# Single substitutions in a minibinder against a Bacillales nucleotidyltransferase domain-containing protein

The starting design is a 74-residue minibinder that lays two helices against a largely helical surface of its target, a nucleotidyltransferase domain-containing protein from Bacillales. All structures and outcomes are computed rather than measured, with changes in binding read from how a structure prediction model scores each interface.

Target sequence: MARTEAEIREMIKQYVNALEREISVKRVILYGSYAKGTATNDSDIDIAVESNDFSDHYLKEWQRLYRYVWKSGADPLLEPRPLLRDSEPFMTEEILKTGKVIYEADKETALPD

Starting design: MLTKKEKIKIANKIFDEIWSDLEKAEKKYKEDLDKNKDKSADEIKKDIHVPFLEEVQKILTRGNHIAVEEVKKQ

Modelled complex:
Amino acid sequence: MARTEAEIREMIKQYVNALEREISVKRVILYGSYAKGTATNDSDIDIAVESNDFSDHYLKEWQRLYRYVWKSGADPLLEPRPLLRDSEPFMTEEILKTGKVIYEADKETALPD
Amino acid sequence: MLTKKEKIKIANKIFDEIWSDLEKAEKKYKEDLDKNKDKSADEIKKDIHVPFLEEVQKILTRGNHIAVEEVKKQ
């Protein structure tokens, strides 16, 4: 069975916690089959990661996002890409239009639990 | 019975190995840009930039799936 939104949100918190050792994450947007409601248990979990800390070397940045799937211990079906507003304005518009924001740093403002 | 550290090591090896494929795709992309400087921004985006990023995504996705399969063999 496909993952629930609650399971994905928990996985993304785990992923972001690990990634934040290196960069600040502004938002994570779920897109693709999970955002459309057509996902199966074999579907990749497509996410776009928004950060102001990405460098211009976005092949390295994109690969780092994949390495952090493994480093965080998240489900390896998680398929991240950087949200590149200036380099990919059309792709950015499509992801924001069709996707669902499942993590946002302002809503996750840190207070000790 | 792989530890998290052993899984990470396997995945990182695969990501190291596909780096040359990513560099080759980037080199082709830069060559395509150089050959097409007289094209409109929309044509470059559609015919050169978008296909390049699709190829990058395919390389990374395939590498990740290979890493998953390699971990399963253990």

Binder Lys7, Ile8, Ala11 and Phe15 in helix 1, with Ala67, Val68 and Val71 in helix 2, surround target Trp70. Binder Trp19, Val56 and Leu60 extend the contact along the same target helix, across Leu59, Trp62, Gln63 and Tyr66. Polar links include a salt bridge from binder Asp16 to target Arg67 and hydrogen bonds from binder Thr61 and Asn64 to target Glu79.

Each step makes one substitution in the template, the best design so far, and is judged against it.

## 1. Lys4→Gly

Lys4→Gly, early in helix 1, leaves predicted affinity about unchanged and is not retained. Lysine hydrogen-bonds to the backbone of target Lys71, whereas glycine makes no lasting contact, so this bond appears dispensable.

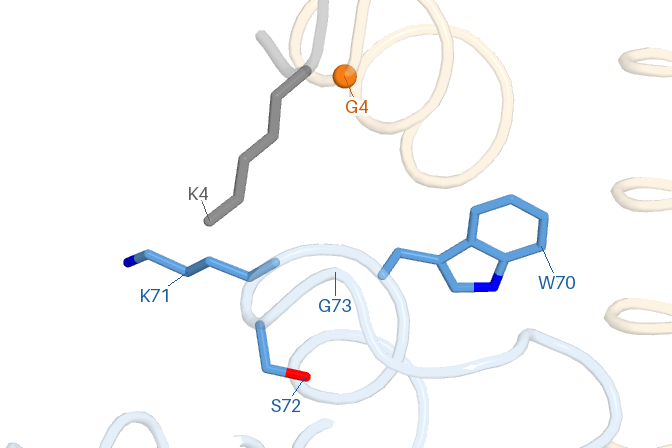
Lys4→Gly near target Trp70 and Lys71, with the old side chain gray, the new residue orange and target residues blue. These views use one predicted model apiece and draw its polar contacts as dashes; some don't hold up in repeat predictions, and the text doesn't count them.

## 2. Ile8→Asp

Ile8→Asp in helix 1 scores far below the template. Isoleucine rests against target Trp70 and Lys71, which aspartate only grazes. Binder Asn64 also loses its contacts with target Tyr66, Trp70 and Glu79. A short, charged side chain probably suits this nonpolar contact poorly.

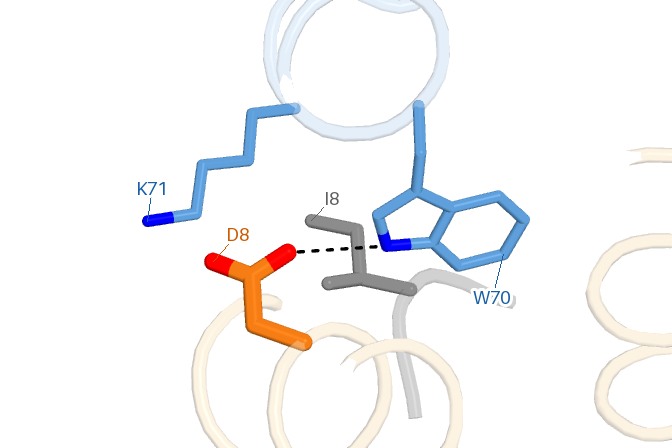
Ile8→Asp beside target Trp70 and Lys71.

## 3. Val68→Thr

Val68→Thr in helix 2 scores about level with the template, which keeps valine. Exchanging a methyl for a hydroxyl loosens contact with target Trp70 and Pro76. Hydrogen bonds from binder Asn64 to target Glu79 and from binder His65 to target Asp44 also disappear, without evident cost.

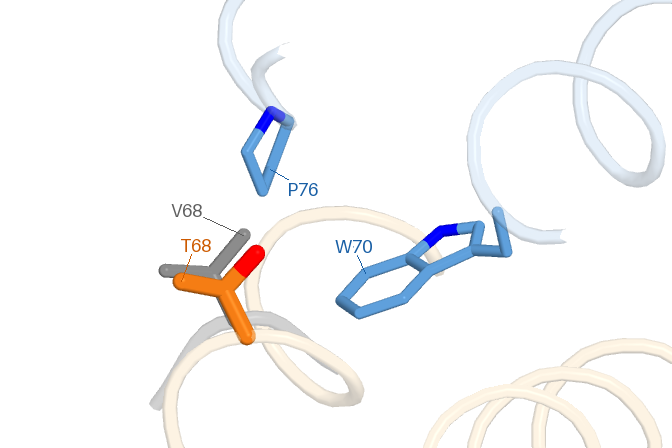
Val68→Thr beside target Trp70 and Pro76.

## 4. Trp19→Thr

Trp19→Thr in helix 1 is expected to have little effect on affinity and is set aside. The indole's broad contact with target Leu59, Lys60 and Gln63 gives way to a hydrogen bond with Gln63. That bond may compensate, or the ring may contribute little.

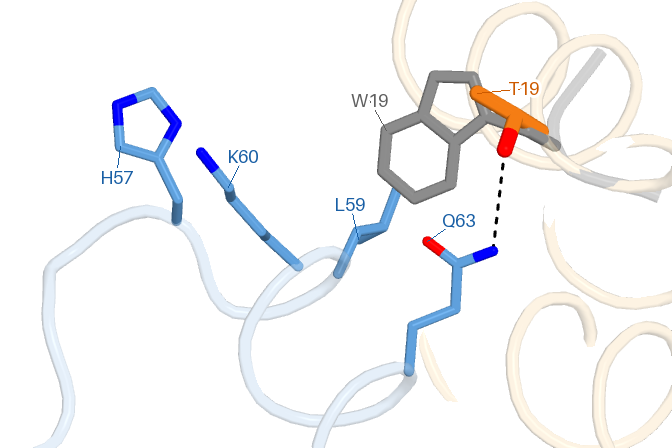
Trp19→Thr with target Leu59, Lys60 and Gln63.

## 5. Asn64→Val

With Asn64→Val in helix 2, the design is predicted to bind much more weakly. Asparagine hydrogen-bonds to target Trp70, Glu79 and the Pro76 backbone. Valine preserves the contact with target Tyr66, but its side chain cannot form these bonds, which likely explains the decline.

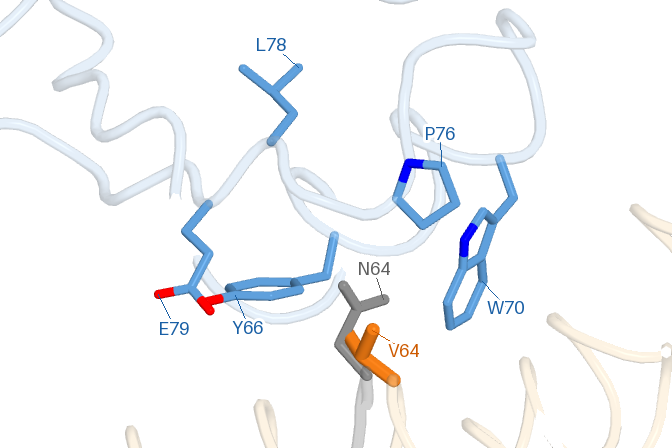
Asn64→Val among target Tyr66, Trp70, Pro76 and Glu79.

## 6. Gln57→Ile

Gln57→Ile in helix 2 is inferior by the score. Both side chains lie against target Trp62, but binder Thr61, one turn away, loses its hydrogen bonds to target Tyr66 and Glu79. The branched, nonpolar replacement may unsettle this polar neighbourhood.

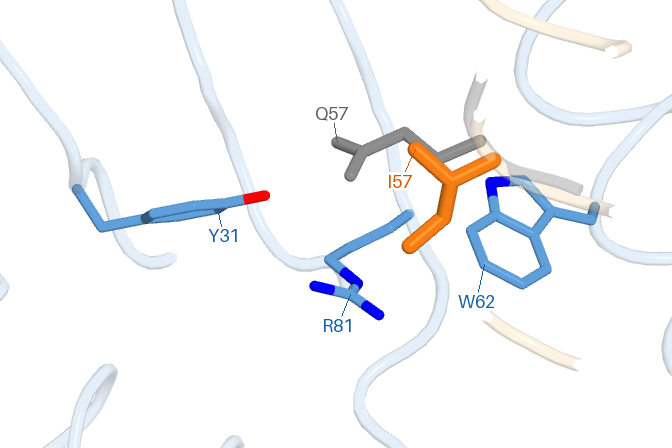
Gln57→Ile near target Tyr31, Trp62 and Arg81.

## 7. Asn64→Leu

Asn64→Leu is expected to reduce affinity sharply. Leucine makes nonpolar contact with target Tyr66, Val69, Trp70 and Pro76, but the amide's hydrogen bonds vanish, and binder Ile8 loses its hold on target Trp70 and Lys71. As with valine, hydrophobic contact seems unable to replace polar bonding here.

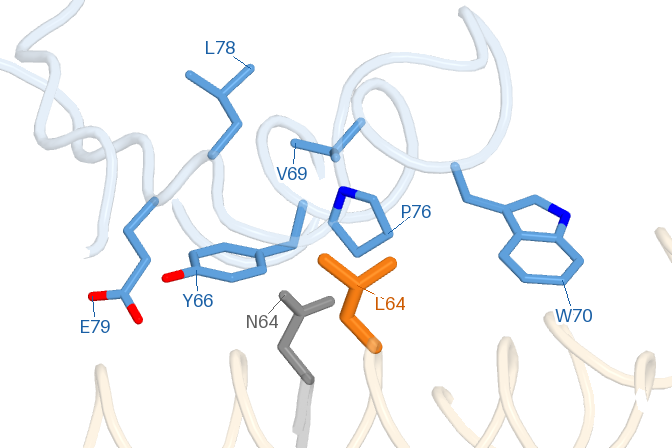
Asn64→Leu among target Tyr66, Val69, Trp70 and Pro76.

## 8. Leu22→Tyr

Leu22→Tyr in helix 1 is markedly inferior by the score. Leucine only skims target Leu59 and Gln63, while the larger tyrosine engages both. Binder Asn64 loses its bond to target Glu79, but that loss is tolerated in step 3, so the contacts do not explain the drop.

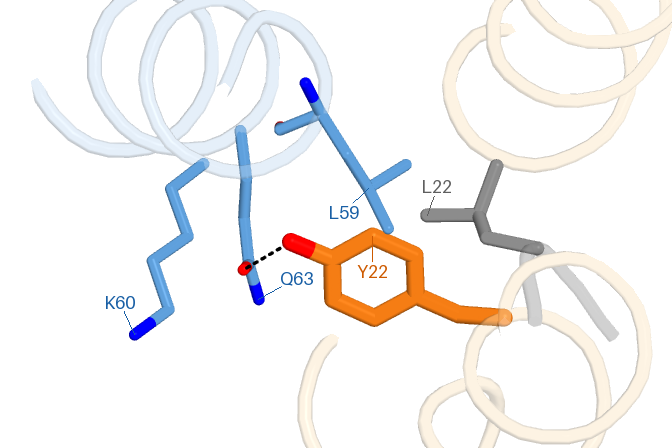
Leu22→Tyr near target Leu59, Lys60 and Gln63.

## 9. Val68→Ile

Val68→Ile scores above the template and is carried forward. Isoleucine meets the same target residues as valine, Trp70 and Pro76, and no contacts change elsewhere. Its extra carbon plausibly fills the space beside these rings more completely.

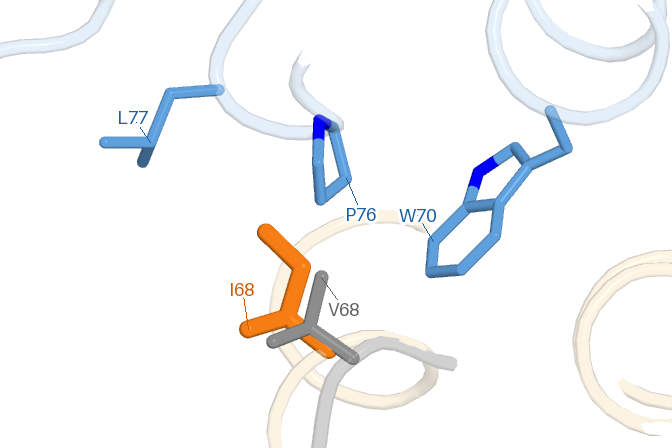
Val68→Ile beside target Trp70, Pro76 and Leu77.

## 10. Leu60→Ala

Leu60→Ala in helix 2 falls far below the new template by the score. Leucine spans target Trp62, Gln63 and Tyr66, whereas alanine reaches only Trp62. Binder Phe15 also loses its backbone bond to target Gln63 and its contact with target Trp70. The truncation probably leaves a central gap that new peripheral contacts cannot offset.

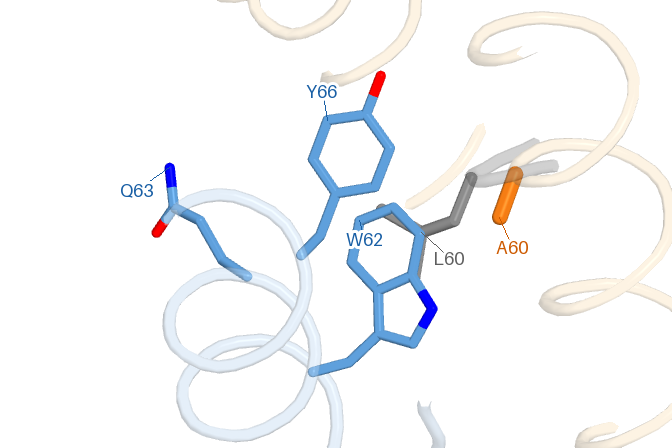
Leu60→Ala facing target Trp62, Gln63 and Tyr66.

## 11. Lys4→Leu

Lys4→Leu makes no appreciable difference to predicted binding, so lysine stays. The bond to the target Lys71 backbone is traded for contact with target Gly73, suggesting that this position needs no positive charge.

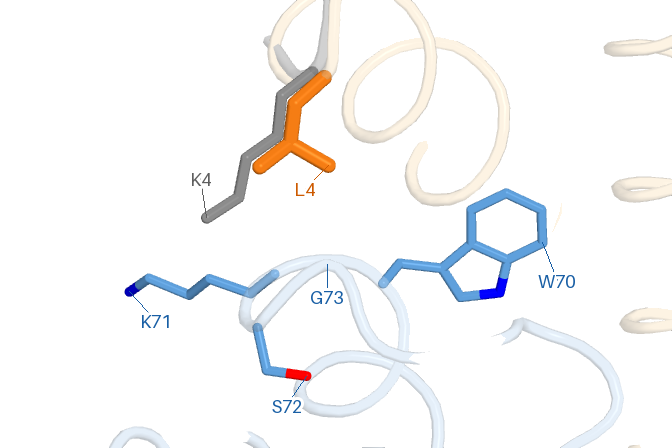
Lys4→Leu near target Lys71 and Gly73.

## 12. Glu26→Lys

Glu26→Lys in helix 1 is neutral by the score and is not adopted. Both residues touch target Leu59, presumably through their methylene groups, which would explain why reversing the charge matters so little.

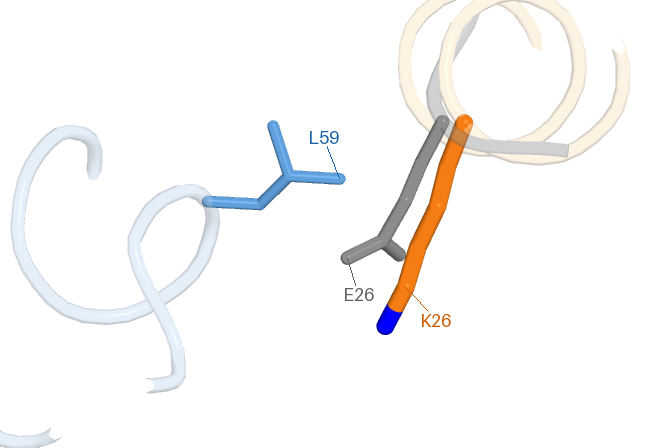
Glu26→Lys beside target Leu59.

## 13. Glu26→Arg

The Glu26→Arg variant is predicted to bind about as tightly as the template, which stands. Arginine likewise maintains contact with target Leu59, so a long side chain of either charge seems acceptable.

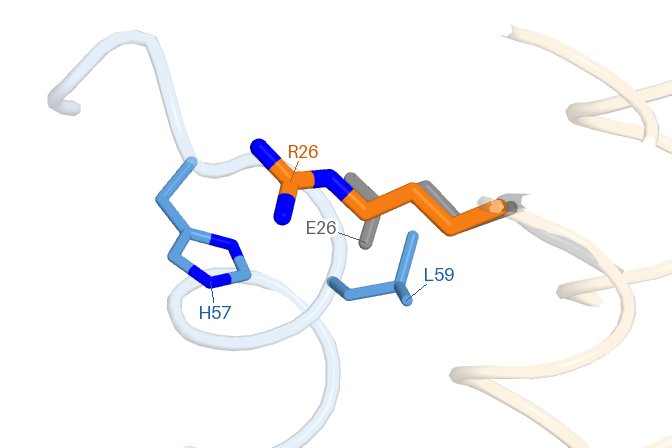
Glu26→Arg near target His57 and Leu59.

## 14. Leu60→Ile

Leu60→Ile is expected to reduce affinity greatly. Isoleucine keeps contact with target Trp62 and Tyr66 but not Gln63, and binder Thr61 and Asn64 give up contacts with target Glu79. Because the two side chains are isomers, shape is the likely cause: branching next to the backbone may fit poorly here.

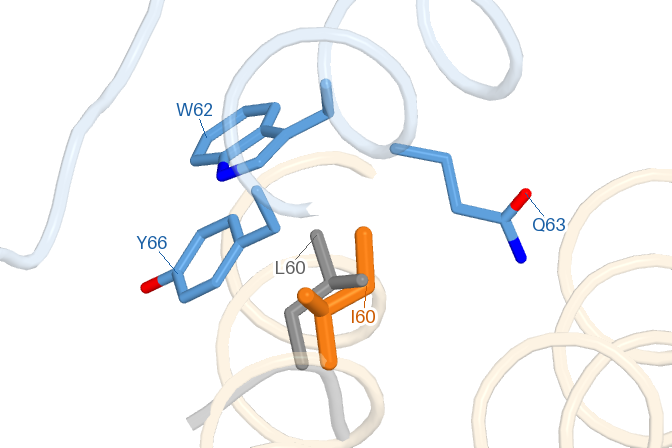
Leu60→Ile facing target Trp62, Gln63 and Tyr66.

## 15. Phe15→Tyr

Phe15→Tyr in helix 1 scores below the template. The ring retains its contacts with target Gln63, Tyr66, Arg67 and Trp70, and a hydrogen bond to Trp70 appears. However, binder Leu53 leaves target Trp62, and binder Thr61 stops bonding to target Tyr66. Accommodating the hydroxyl may cost more than its bond returns.

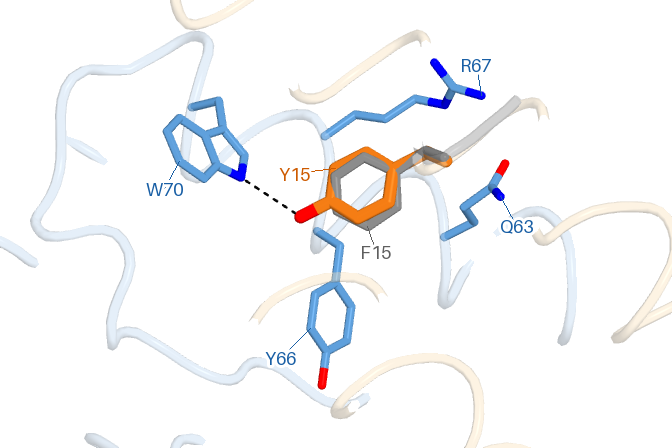
Phe15→Tyr among target Gln63, Tyr66, Arg67 and Trp70.

## 16. Lys4→Arg

Lys4→Arg roughly matches the template by the score and is not kept. Arginine lies against target Ser72 and bonds to its backbone instead of that of Lys71. As with glycine and leucine, contacts at this end of the helix appear to matter little.

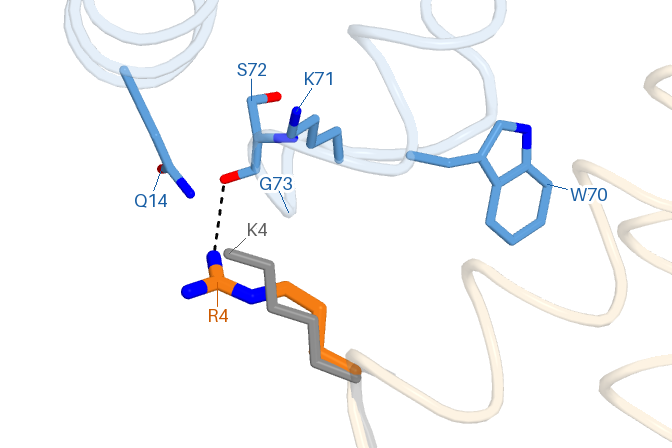
Lys4→Arg near target Lys71 and Ser72.

## 17. Leu60→Phe

With Leu60→Phe, the design is predicted to bind more tightly and becomes the template. Like leucine, phenylalanine spans target Trp62, Gln63 and Tyr66, and its flat ring may fill this aromatic site better. Binder Gln57 gains a hydrogen bond to target Tyr66 and binder His49 reaches target Pro89, while binder Leu53 leaves target Trp62, so surrounding adjustments may also contribute.

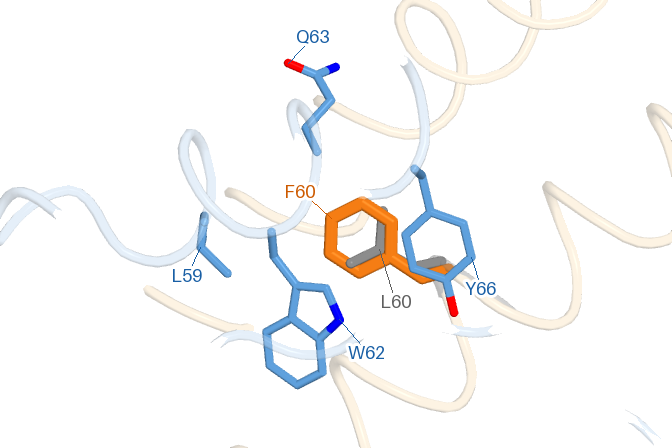
Leu60→Phe facing target Trp62, Gln63 and Tyr66.

## 18. Thr61→Ser

Thr61→Ser in helix 2 leaves expected affinity much the same, and threonine remains. Serine gives up the nonpolar contact with target Glu79 but preserves the hydrogen bond, suggesting that the methyl is expendable. Bonds from binder Gln57 to target Tyr66 and from binder Asn64 to target Glu79 lapse without apparent penalty.

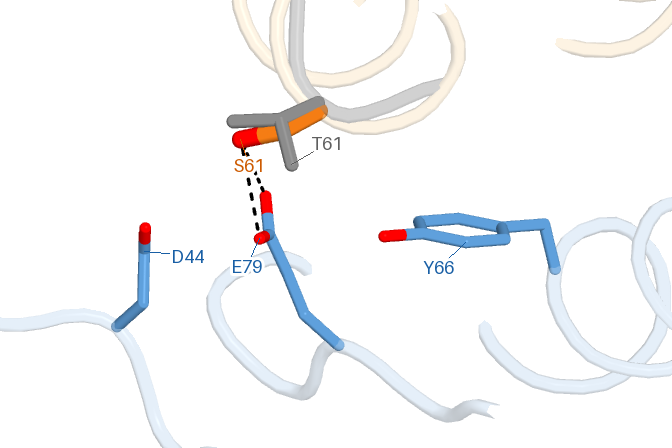
Thr61→Ser near target Asp44, Tyr66 and Glu79.

## 19. Ile8→Leu

Ile8→Leu scores on a par with the template and does not replace it. Leucine covers target Trp70 and Lys71 as isoleucine does. Taken with the aspartate result, this suggests that nonpolar bulk matters more here than branching.

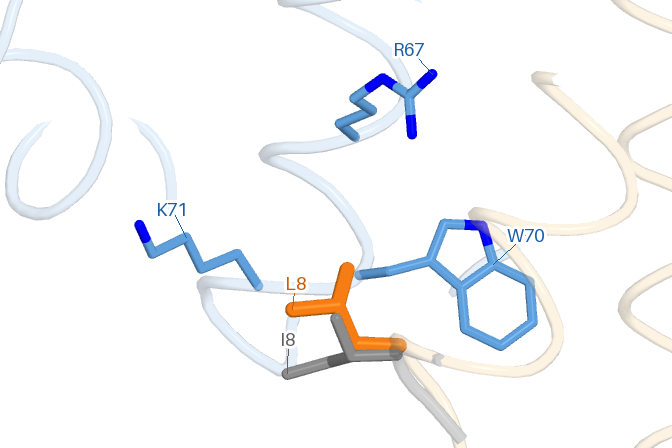
Ile8→Leu beside target Trp70 and Lys71.

## The final design and what the target favors

The best design carries Val68→Ile and Leu60→Phe. It is superior to the starting design by the score, and its interface is predicted with confidence.

Final design: MLTKKEKIKIANKIFDEIWSDLEKAEKKYKEDLDKNKDKSADEIKKDIHVPFLEEVQKIFTRGNHIAIEEVKKQ

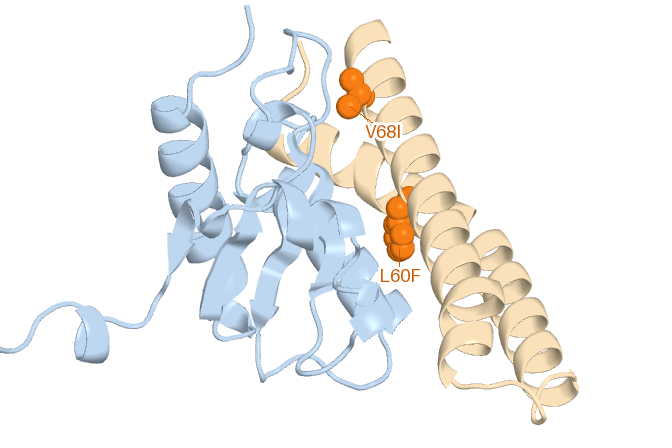
The final complex, with the target pale blue, the binder pale orange and the substituted side chains, Phe60 and Ile68, as orange spheres.

The predictions favor close nonpolar contact along target Trp62, Tyr66 and Trp70. Binder position 60 prefers a large side chain that also reaches target Gln63, with phenylalanine ahead of leucine, and alanine and isoleucine far behind. Around target Trp70, the favored binder residues are isoleucine or leucine at 8, phenylalanine at 15 and isoleucine at 68. Among them, binder Asn64 supplies hydrogen bonds that neither valine nor leucine replaces, while threonine and serine serve alike at nearby position 61.

Binder positions 4, 19 and 26 tolerate the substitutions tried. The predictions argue against aspartate at 8, tyrosine at 15 or 22, isoleucine at 57 and aliphatic residues at 64, even where these add contacts with the target.